Editing an antibody Fv against KhpA

The target is the bacterial RNA-binding protein KhpA: MNYKDLVDYMVKSLVDHPDEVEIREVEGEKSTILELRVTKEDIGKVIGKHGRIARAIRTIINASATKSGKRVVLEILD

The starting Fv, numbered sequentially along each chain: VH: QVQLVQSGAEVKKPGASVKVSCKAFGYTFTRGLIHWVRQAPGQGLEWVGWIYPKTDDTNYAQKFQGRVTMTRDTSISTAYMELSRLRSDDTAVYYCARRVYRLLLGIIWGQGTMVTVSS VL: DIQMTQSPSSVSASVGDRVTIACRASESVDDELNWYQQRPGKAPQLLIYAANNLASGVPSRFSGSGSGTDFTLTINSLQPEDFATYYCQQDYSEPWTFGGGTKLEIK

Backbone model:
């Protein structure tokens, strides 16, 4: 399971409009950038109270990325 | 309001370098990619590459590999594109642009910077 | 790279006409297709994003349709300010690639 599929699965489990979840994976020389788009009404569900959900997702991604040695960055676009 | 403001027009000789700036307003500069696109006079649009200000990572179109360098200064929310060993066919308007997702606008463009390379 | 083929390269039309411009991608770009209007000496301006969404401030006489590889920009009831060059652009993958443009001229 790659990082895009991992984020896709987690986010779709959290939101009211899973069919509107879009993730783009962009590869740089130093990092993999995951750009996440959800509906406006679902943004709060992905970020969570005080950012707790977003921080948890980022922690899981970074733990998974340790084996690759390449930085993975999650951008949640409002 | 999201806005990208670019530096002024440049006139250069063949063999020189040019550095175009793109200052971001209205959002957190480190969030999201800054793309660069150019348009030669009377021609279509051509993607040059992007910079990710958060990590300083880049991706350049193959045509520009070895001649283009993209940098940024996060303290002043400014991205830069430098093109070296200029040729007359590098004469173009250079734009910076930023992707915005469907809950906002699609893509926001800077006003463009004319770079003229002439002997 | 995904090649974008735009047709026609130019069209002559009168105020009030309906004009259709086609854009074909060499492989699927899903709905990640944008349309731009460019007047002489000006920067391109976004008209349509994600195939069929009007950008802020764009008149409703503009519409976009299509998905996958075949896309269409339609301008209903042309106005004098609509005489310009139009470009399609995919932002599905890098490099971003653009159609060759369609110049819309007054008849």
């Amino acid at each position: 399971m790659n990082y895009k599929d991992l984020v896709d699965y987690m986010v779709k489990s959290l939101v009211d409009h899973p069919d509107e979840v879009e993730i783009r994976e962009v590869e740089g020389e130093k990092s993999t950038i995951l750009e996440l788009r959800v509906t406006k009404e679902d943004i709060g569900k992905v970020i969570g109270k005080h950012g707790r959900i977003a921080r948890a997702i980022r922690t899981i991604i970074n733990a998974s990325a340790t084996k690759s040695g390449k930085r993975v960055v999650l951008e949640i676009l409002d | 309001q999201v806005q990208l403001v670019q530096s002024g027009a440049e006139v250069k000789k063949p063999g020189a370098s040019v550095k175009v700036s793109c200052k971001a307003f209205g959002y957190t500069f480190t969030r999201g990619l800054i793309h660069w696109v150019r348009q030669a006079p009377g021609q279509g649009l051509e993607w040059v590459g992007w910079i990710y200000p958060k990590t300083d990572d880049t991706n350049y179109a193959q045509k520009f590999q070895g001649r283009v360098t993209m940098t940024r200064d996060t303290s002043i929310s400014t991205a830069y594109m430098e093109l070296s060993r200029l040729r007359s066919d590098d004469t173009a308007v250079y734009y910076c642009a930023r992707r915005v997702y469907r809950l906002l606008l699609g893509i926001i463009w800077g006003q463009g910077t004319m770079v003229t390379v002439s002997s | 790279d995904i090649q974008m083929t735009q047709s026609p390269s130019s069209v002559s039309a009168s105020v009030g006409d309906r004009v259709t411009i086609a854009c074909r991608a060499s492989e699927s770009v899903d709905d990640e297709l944008n349309w731009y209007q460019q007047r002489p000496g000006k920067a391109p301006q976004l008209l349509i994003y994600a195939a069929n969404n009007l950008a802020s401030g764009v008149p409703s006489r503009f519409s976009g349709s299509g998905s996958g590889t075949d896309f269409t920009l339609t301008i209903n009831s042309l106005q004098p300010e609509d005489f310009a060059t139009y470009y399609c652009q995919q932002d599905y993958s890098e490099p971003w690639t653009f159609g060759g443009g369609t110049k819309l001229e007054i008849k």

All structures and binding outcomes here are computed predictions, not laboratory measurements.

1. Q: Heavy-chain Arg31 pairs with target Glu75 and hydrogen-bonds to Ile76's backbone; heavy-chain Thr55 touches target Arg71. What would you expect from heavy-chain R31K/T55I? A: Expect stronger binding, probably. Lys31 keeps the Ile76 bond and pairs with target Asp78, while Ile55 still meets Arg71. Lysine seems to suit this acidic patch, though either edit may contribute. This design becomes the parent sequence.

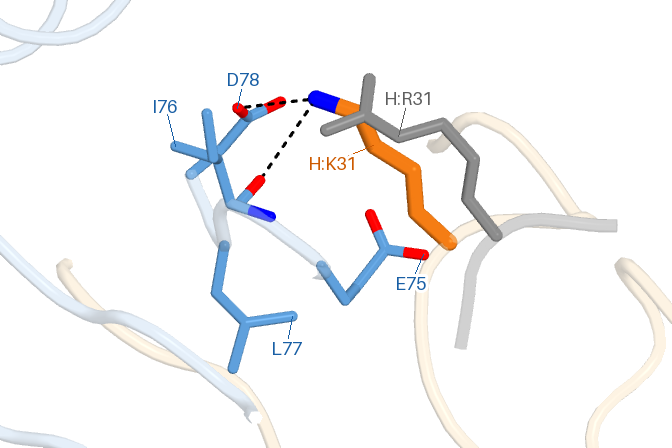
Heavy-chain R31K (old side chain gray, new orange) beside target Glu75, Ile76 and Asp78 (blue). Throughout, dashed lines are the polar contacts of just the one model drawn; the text goes by what most predictions agree on, which may be fewer bonds.

2. Q: Heavy-chain Lys54 lies near target Arg58, Asp56 bonds to target Lys30, and Arg102 to the backbone of target Val38, Leu77 and Asp78. Light-chain Tyr92 bonds to target Arg24. What's the verdict on heavy-chain K54D/D56F/R102K with light-chain Y92E? A: Unfavourable, with weaker predicted binding. Lys102 holds only Asp78, so losing arginine's several hydrogen-bond donors may matter.

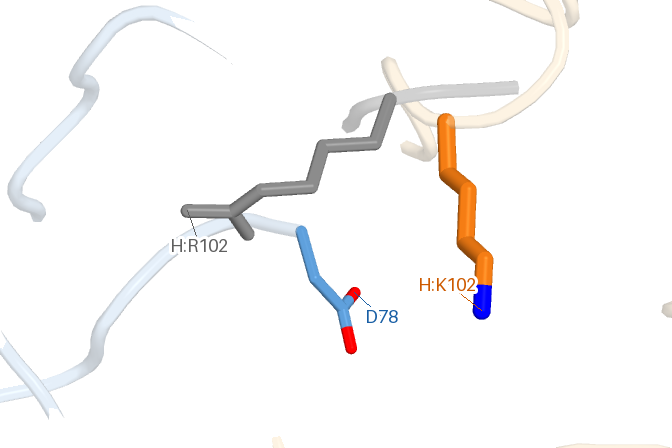
Heavy-chain R102K near target Asp78, with the old binder overlaid on the new pose.

3. Q: Heavy-chain Lys54 faces target Arg58, Tyr101 rests on target Arg37 and Leu77, and Leu103 has no lasting contact. Is heavy-chain K54Y/Y101W/L103N stronger, weaker or unchanged? A: A stronger predicted binder, and the new parent sequence. Tyr54 meets target Val73 and Trp101 adds target Arg24. Broader aromatic packing and less charge repulsion plausibly help.

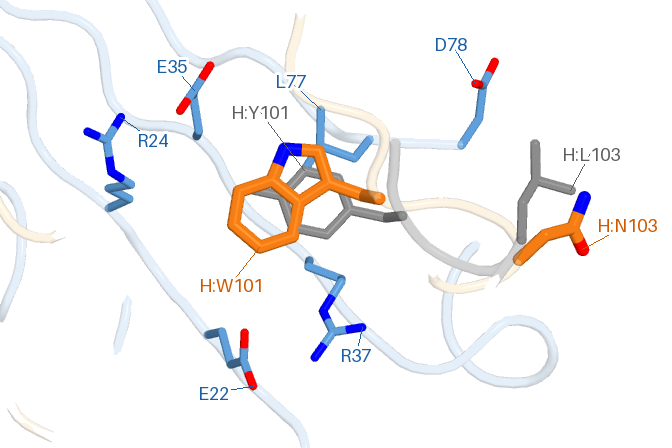
Heavy-chain Y101W/L103N with target Arg24, Arg37 and Leu77.

4. Q: Heavy-chain Asp57 hydrogen-bonds to the target's Glu29–Ser31 loop, and light-chain Glu94 pairs with target Arg24. Is binding enhanced by heavy-chain D57I with light-chain E94D? A: No, essentially unaltered in the prediction, so the parent sequence stays. The Fv docks differently, with Ile57 against target Ala63 and Ser64, so this does not show that the loop accepts isoleucine.

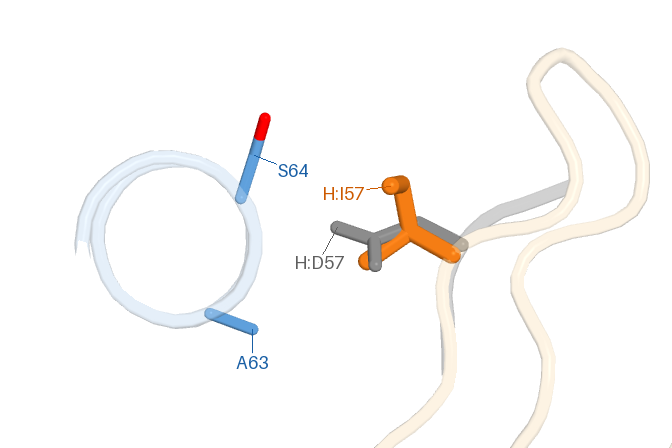
Heavy-chain D57I near target Ala63 and Ser64, with the old binder overlaid on the new pose.

5. Q: Heavy-chain Leu33 grazes target Glu35, Tyr52 bonds to target Glu75, and Asp57 grips the loop; light-chain Glu94 pairs with target Arg24. What would you expect from heavy-chain L33K/Y52I/D57R with light-chain E94S? A: Expect much weaker binding. No reliable pose emerges. One possible cause is that arginine cannot accept the loop's backbone hydrogen bonds.

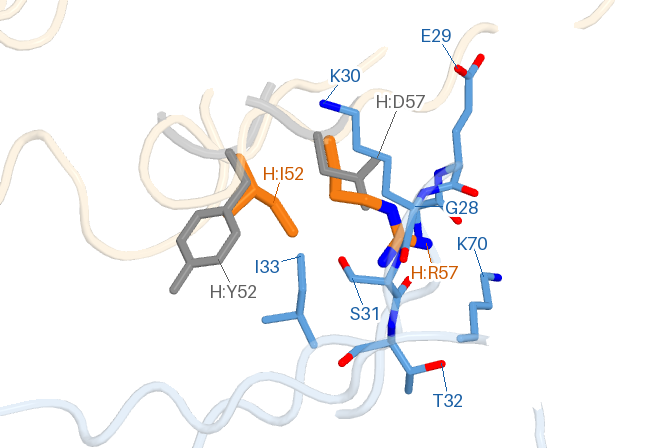
Heavy-chain D57R/Y52I overlaid on the earlier pose, near target Gly28–Ile33.

6. Q: Heavy-chain Gly32, Leu33 and Ile55 only brush the target, while Arg99 lies against target Arg24. What's the verdict on heavy-chain G32F/L33I/I55G/R99K? A: Unfavourable, with far weaker predicted binding. Docking is too uncertain for contacts to explain it, though exchanging glycines could reshape the binder's loops.

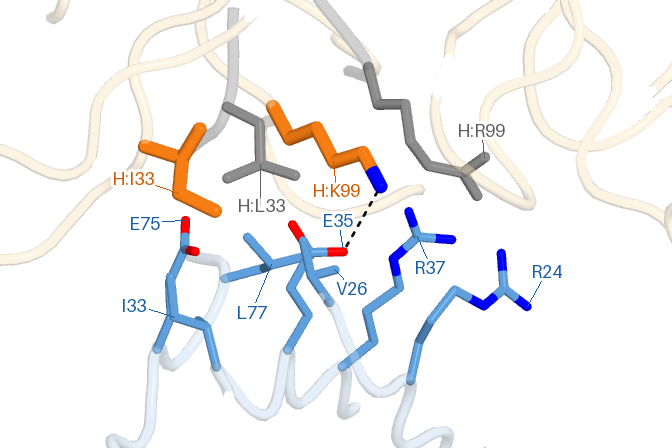
Heavy-chain L33I/R99K with target Arg24, Val26 and Glu35.

7. Q: Heavy-chain Asn59 bonds to target Glu27's backbone; heavy-chain Leu33, Ile55 and Arg102 make little or no contact. Where does heavy-chain L33G/I55M/N59P/R102I belong: stronger, weaker or unchanged? A: A much weaker predicted binder, without a dependable pose. Glycine and proline may disturb the binder's backbone.

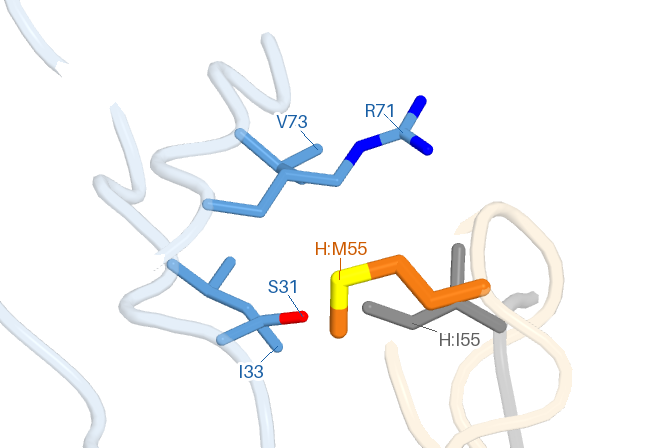
Heavy-chain I55M with target Ser31, Ile33, Arg71 and Val73.

8. Q: Heavy-chain Leu104 skims target Arg37, and heavy-chain Ile107 has no lasting contact. Is binding enhanced by heavy-chain L104D/I107N? A: Yes, enhanced in the prediction, and this becomes the parent sequence. Asp104 forms a salt bridge with Arg37, while Asn107 stays clear. The charge pair is a likely contributor.

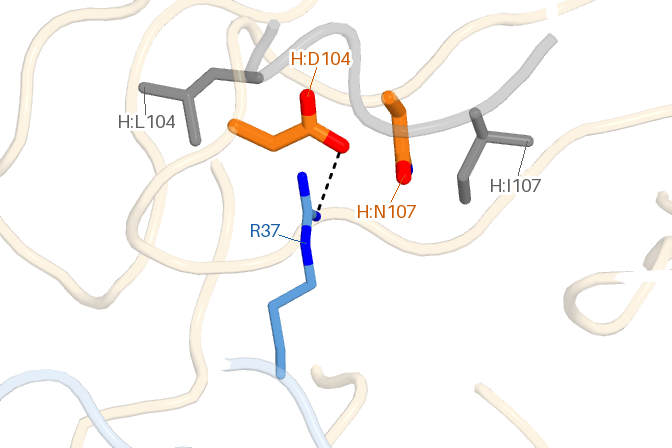
Heavy-chain L104D/I107N with target Arg37.

9. Q: Heavy-chain Asp57 grips the target loop, and Thr58 shares a backbone bond with target Glu29. What would you expect from heavy-chain D57E/T58K? A: Expect weaker binding, likely. Glu57 keeps the loop bonds but approaches negative Glu29, and heavy-chain Ile55 and Asp56 lose their bonds to target Lys30. The longer acid may fit less well.

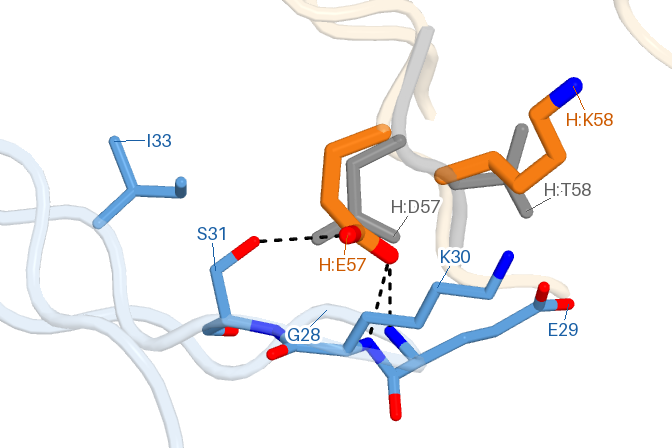
Heavy-chain D57E/T58K beside target Gly28–Ser31.

10. Q: Heavy-chain Arg102 now bonds through its backbone to target Glu22, and light-chain Tyr92 grazes target Arg24. What's the verdict on heavy-chain R102H with light-chain Y92D? A: Unfavourable, with weaker modelled binding. His102 rests on target Arg37 and Asp78, and heavy-chain Asp104 loses its salt bridge, which may explain the decline.

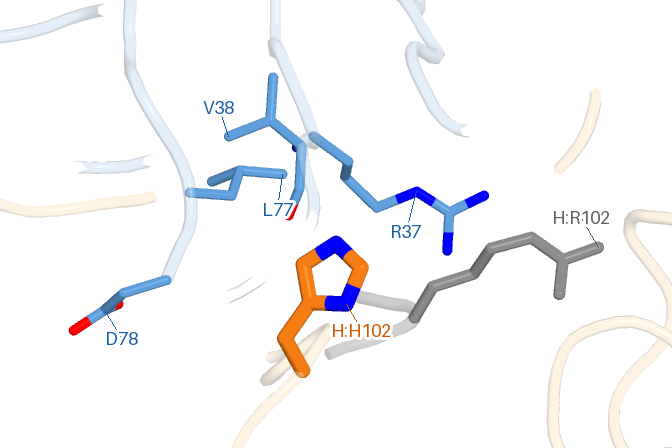
Heavy-chain R102H near target Arg37 and Asp78, with the old binder overlaid on the new pose.

11. Q: Heavy-chain Leu33, Tyr52 and Ile55 meet target Glu35, Glu75 and Lys30 respectively; heavy-chain Trp101 spans target Glu22, Arg24, Glu35, Arg37 and Leu77. Is heavy-chain L33H/Y52I/I55A/W101K stronger, weaker or unchanged? A: A far weaker predicted binder. Ile52 keeps only target Ile33, and Lys101 sits near positive Arg24. New hydrogen bonds from heavy-chain His33 apparently cannot offset two lost aromatics.

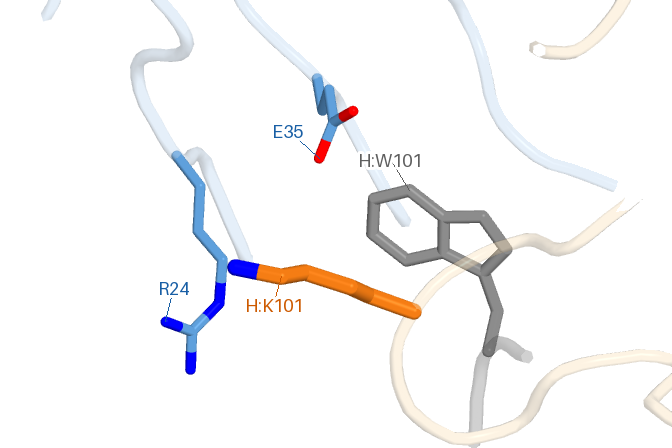
Heavy-chain W101K near target Arg24 and Glu35, with the old binder overlaid on the new pose.

12. Q: Heavy-chain Leu33 and Trp101 lie on the target's strands; light-chain Tyr92 and Glu94 meet target Arg24. Is binding enhanced by heavy-chain L33I/W101Y with light-chain Y92K/E94R? A: No, greatly diminished in the prediction. Tyr101 only brushes target Leu77 and Asp78, and Arg94 cannot pair with Arg24. Lost packing and charge reversal may both count.

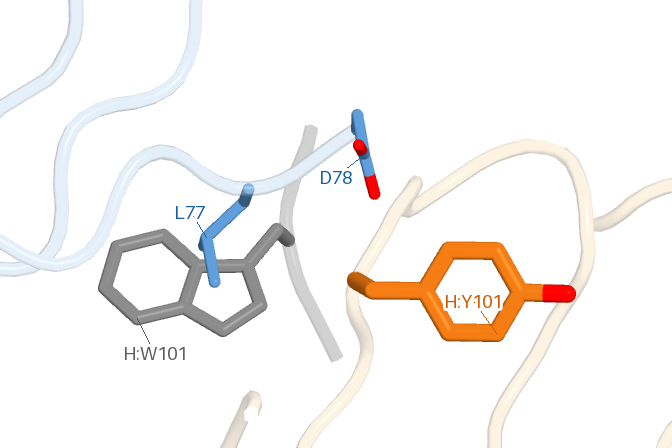
Heavy-chain W101Y near target Leu77 and Asp78, with the old binder overlaid on the new pose.

13. Q: Heavy-chain Trp50 covers target Val26–Gly28 and Ile33; heavy-chain Arg99 meets target Arg24, while Asn59 and Asn103 make glancing contacts. What would you expect from heavy-chain W50Y/N59G/R99K/N103D? A: Expect much weaker binding. No trustworthy pose forms, so the smaller ring at heavy-chain position 50 is only a suspect.

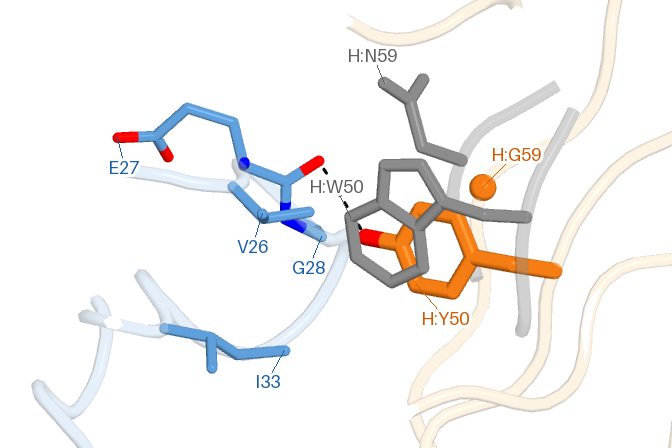
Heavy-chain W50Y/N59G with target Val26–Gly28 and Ile33.

14. Q: Heavy-chain Lys31 pairs with target Glu75 and bonds to Ile76; light-chain Asn52 has no lasting contact. What's the verdict on heavy-chain K31S with light-chain N52S? A: Unfavourable, with far weaker predicted binding. Heavy-chain Ser31 manages only a hydrogen bond to Glu75. Losing lysine's charge and reach is the likelier cause, since light-chain Ser52 stays clear.

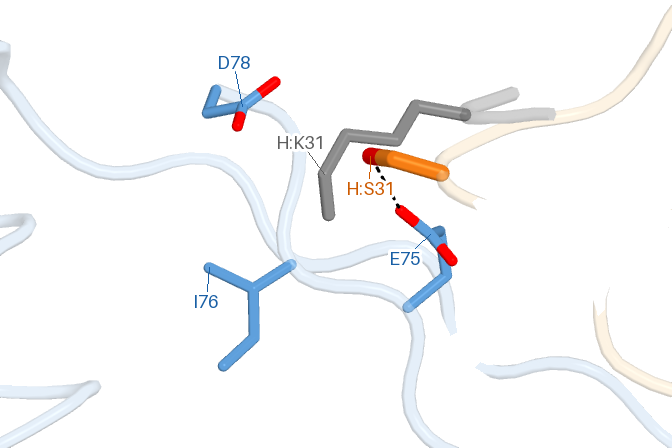
Heavy-chain K31S with target Glu75, Ile76 and Asp78.

15. Q: Heavy-chain Lys31 holds target Glu75, light-chain Glu94 holds target Arg24, and light-chain Asp31 is free. Where does heavy-chain K31S with light-chain D31S/E94T belong: stronger, weaker or unchanged? A: A much weaker predicted binder. Heavy-chain Ser31 hydrogen-bonds to Glu75, but both salt bridges go. Suspicion again falls on the missing lysine.

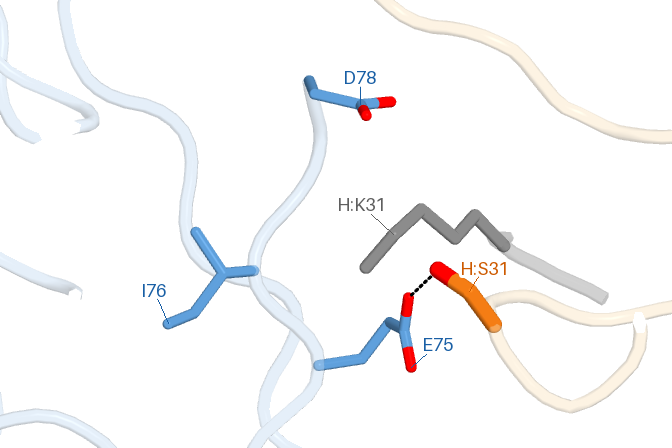
Heavy-chain K31S beside target Glu75, Ile76 and Asp78.

16. Q: Heavy-chain Lys31 and Asp57 hold target Glu75 and the loop; light-chain Tyr92 skims target Arg24. Is binding enhanced by heavy-chain K31Y/D57N with light-chain Y92A? A: No, sharply diminished in the prediction, with no settled pose. Neutralising two charged anchors may be too costly.

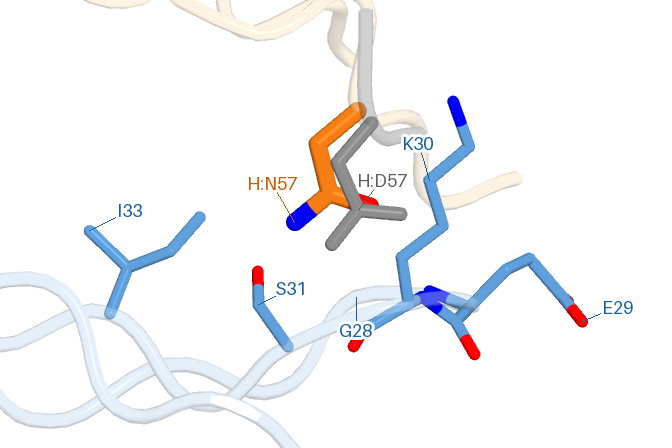
Heavy-chain D57N overlaid on the earlier pose, beside target Gly28–Ser31.

17. Q: Heavy-chain Arg99 and light-chain Glu94 both meet target Arg24; heavy-chain Leu105 and light-chain Asp31 lack lasting contacts. What would you expect from heavy-chain R99A/L105K with light-chain D31S/E94T? A: Expect stronger binding, probably, and these edits are kept. None of the new residues holds the target, but heavy-chain Val100 gains target Leu77 and Trp101 gains target Ile23. Removing repulsion between the arginines may help. The light-chain edits recur from design 15, which further implicates K31S there.

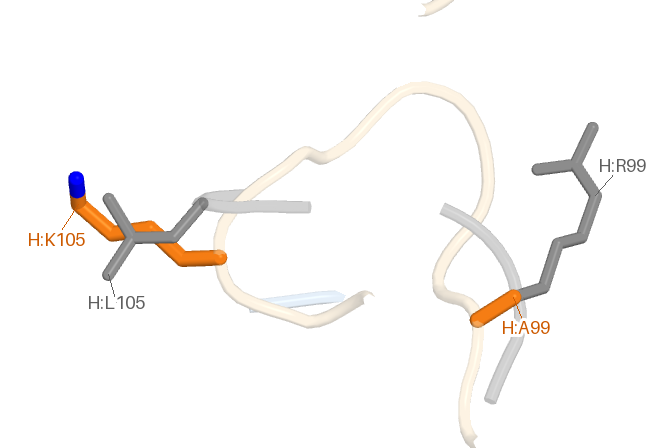
Heavy-chain R99A/L105K, with the old binder overlaid on the new pose.

The best is design 17, which also carries the edits of designs 1, 3 and 8 and is predicted to bind far better than the start: VH: QVQLVQSGAEVKKPGASVKVSCKAFGYTFTKGLIHWVRQAPGQGLEWVGWIYPYIDDTNYAQKFQGRVTMTRDTSISTAYMELSRLRSDDTAVYYCARAVWRNDKGNIWGQGTMVTVSS VL: DIQMTQSPSSVSASVGDRVTIACRASESVDSELNWYQQRPGKAPQLLIYAANNLASGVPSRFSGSGSGTDFTLTINSLQPEDFATYYCQQDYSTPWTFGGGTKLEIK

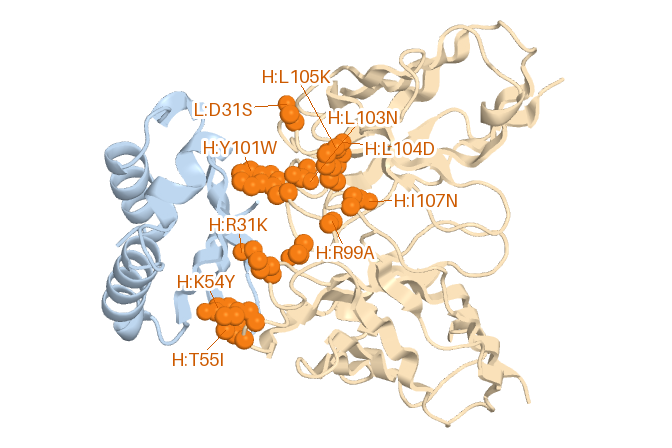
The final complex, with the target pale blue, the binder pale orange and changed side chains as orange spheres.

So what does KhpA want from a binder? The predictions favour an interface carried by the heavy chain. Its Lys31 supplies a long positive side chain for target Glu75 and the Ile76 backbone, and its Asp57 a short acid for the target's Glu29–Ser31 loop. Heavy-chain aromatics cover the strands: Trp50 on target Val26 and Ile33, Tyr52 and Tyr54 on target Val73, and Trp101 on target Glu22–Arg24 and Leu77.

They also favour heavy-chain Arg102, which ends up paired with target Glu22, and possibly a small neutral residue at heavy-chain position 99. Heavy-chain Asp104 arrives with a predicted gain, though its salt bridge is not among the final contacts. The salt bridge from light-chain Glu94 appears dispensable.

The predictions disfavour serine at heavy-chain position 31, a longer or positive side chain at 57, smaller replacements for the aromatics, and added positive charge near target Arg24. Because every design changes several residues, each preference remains an inference.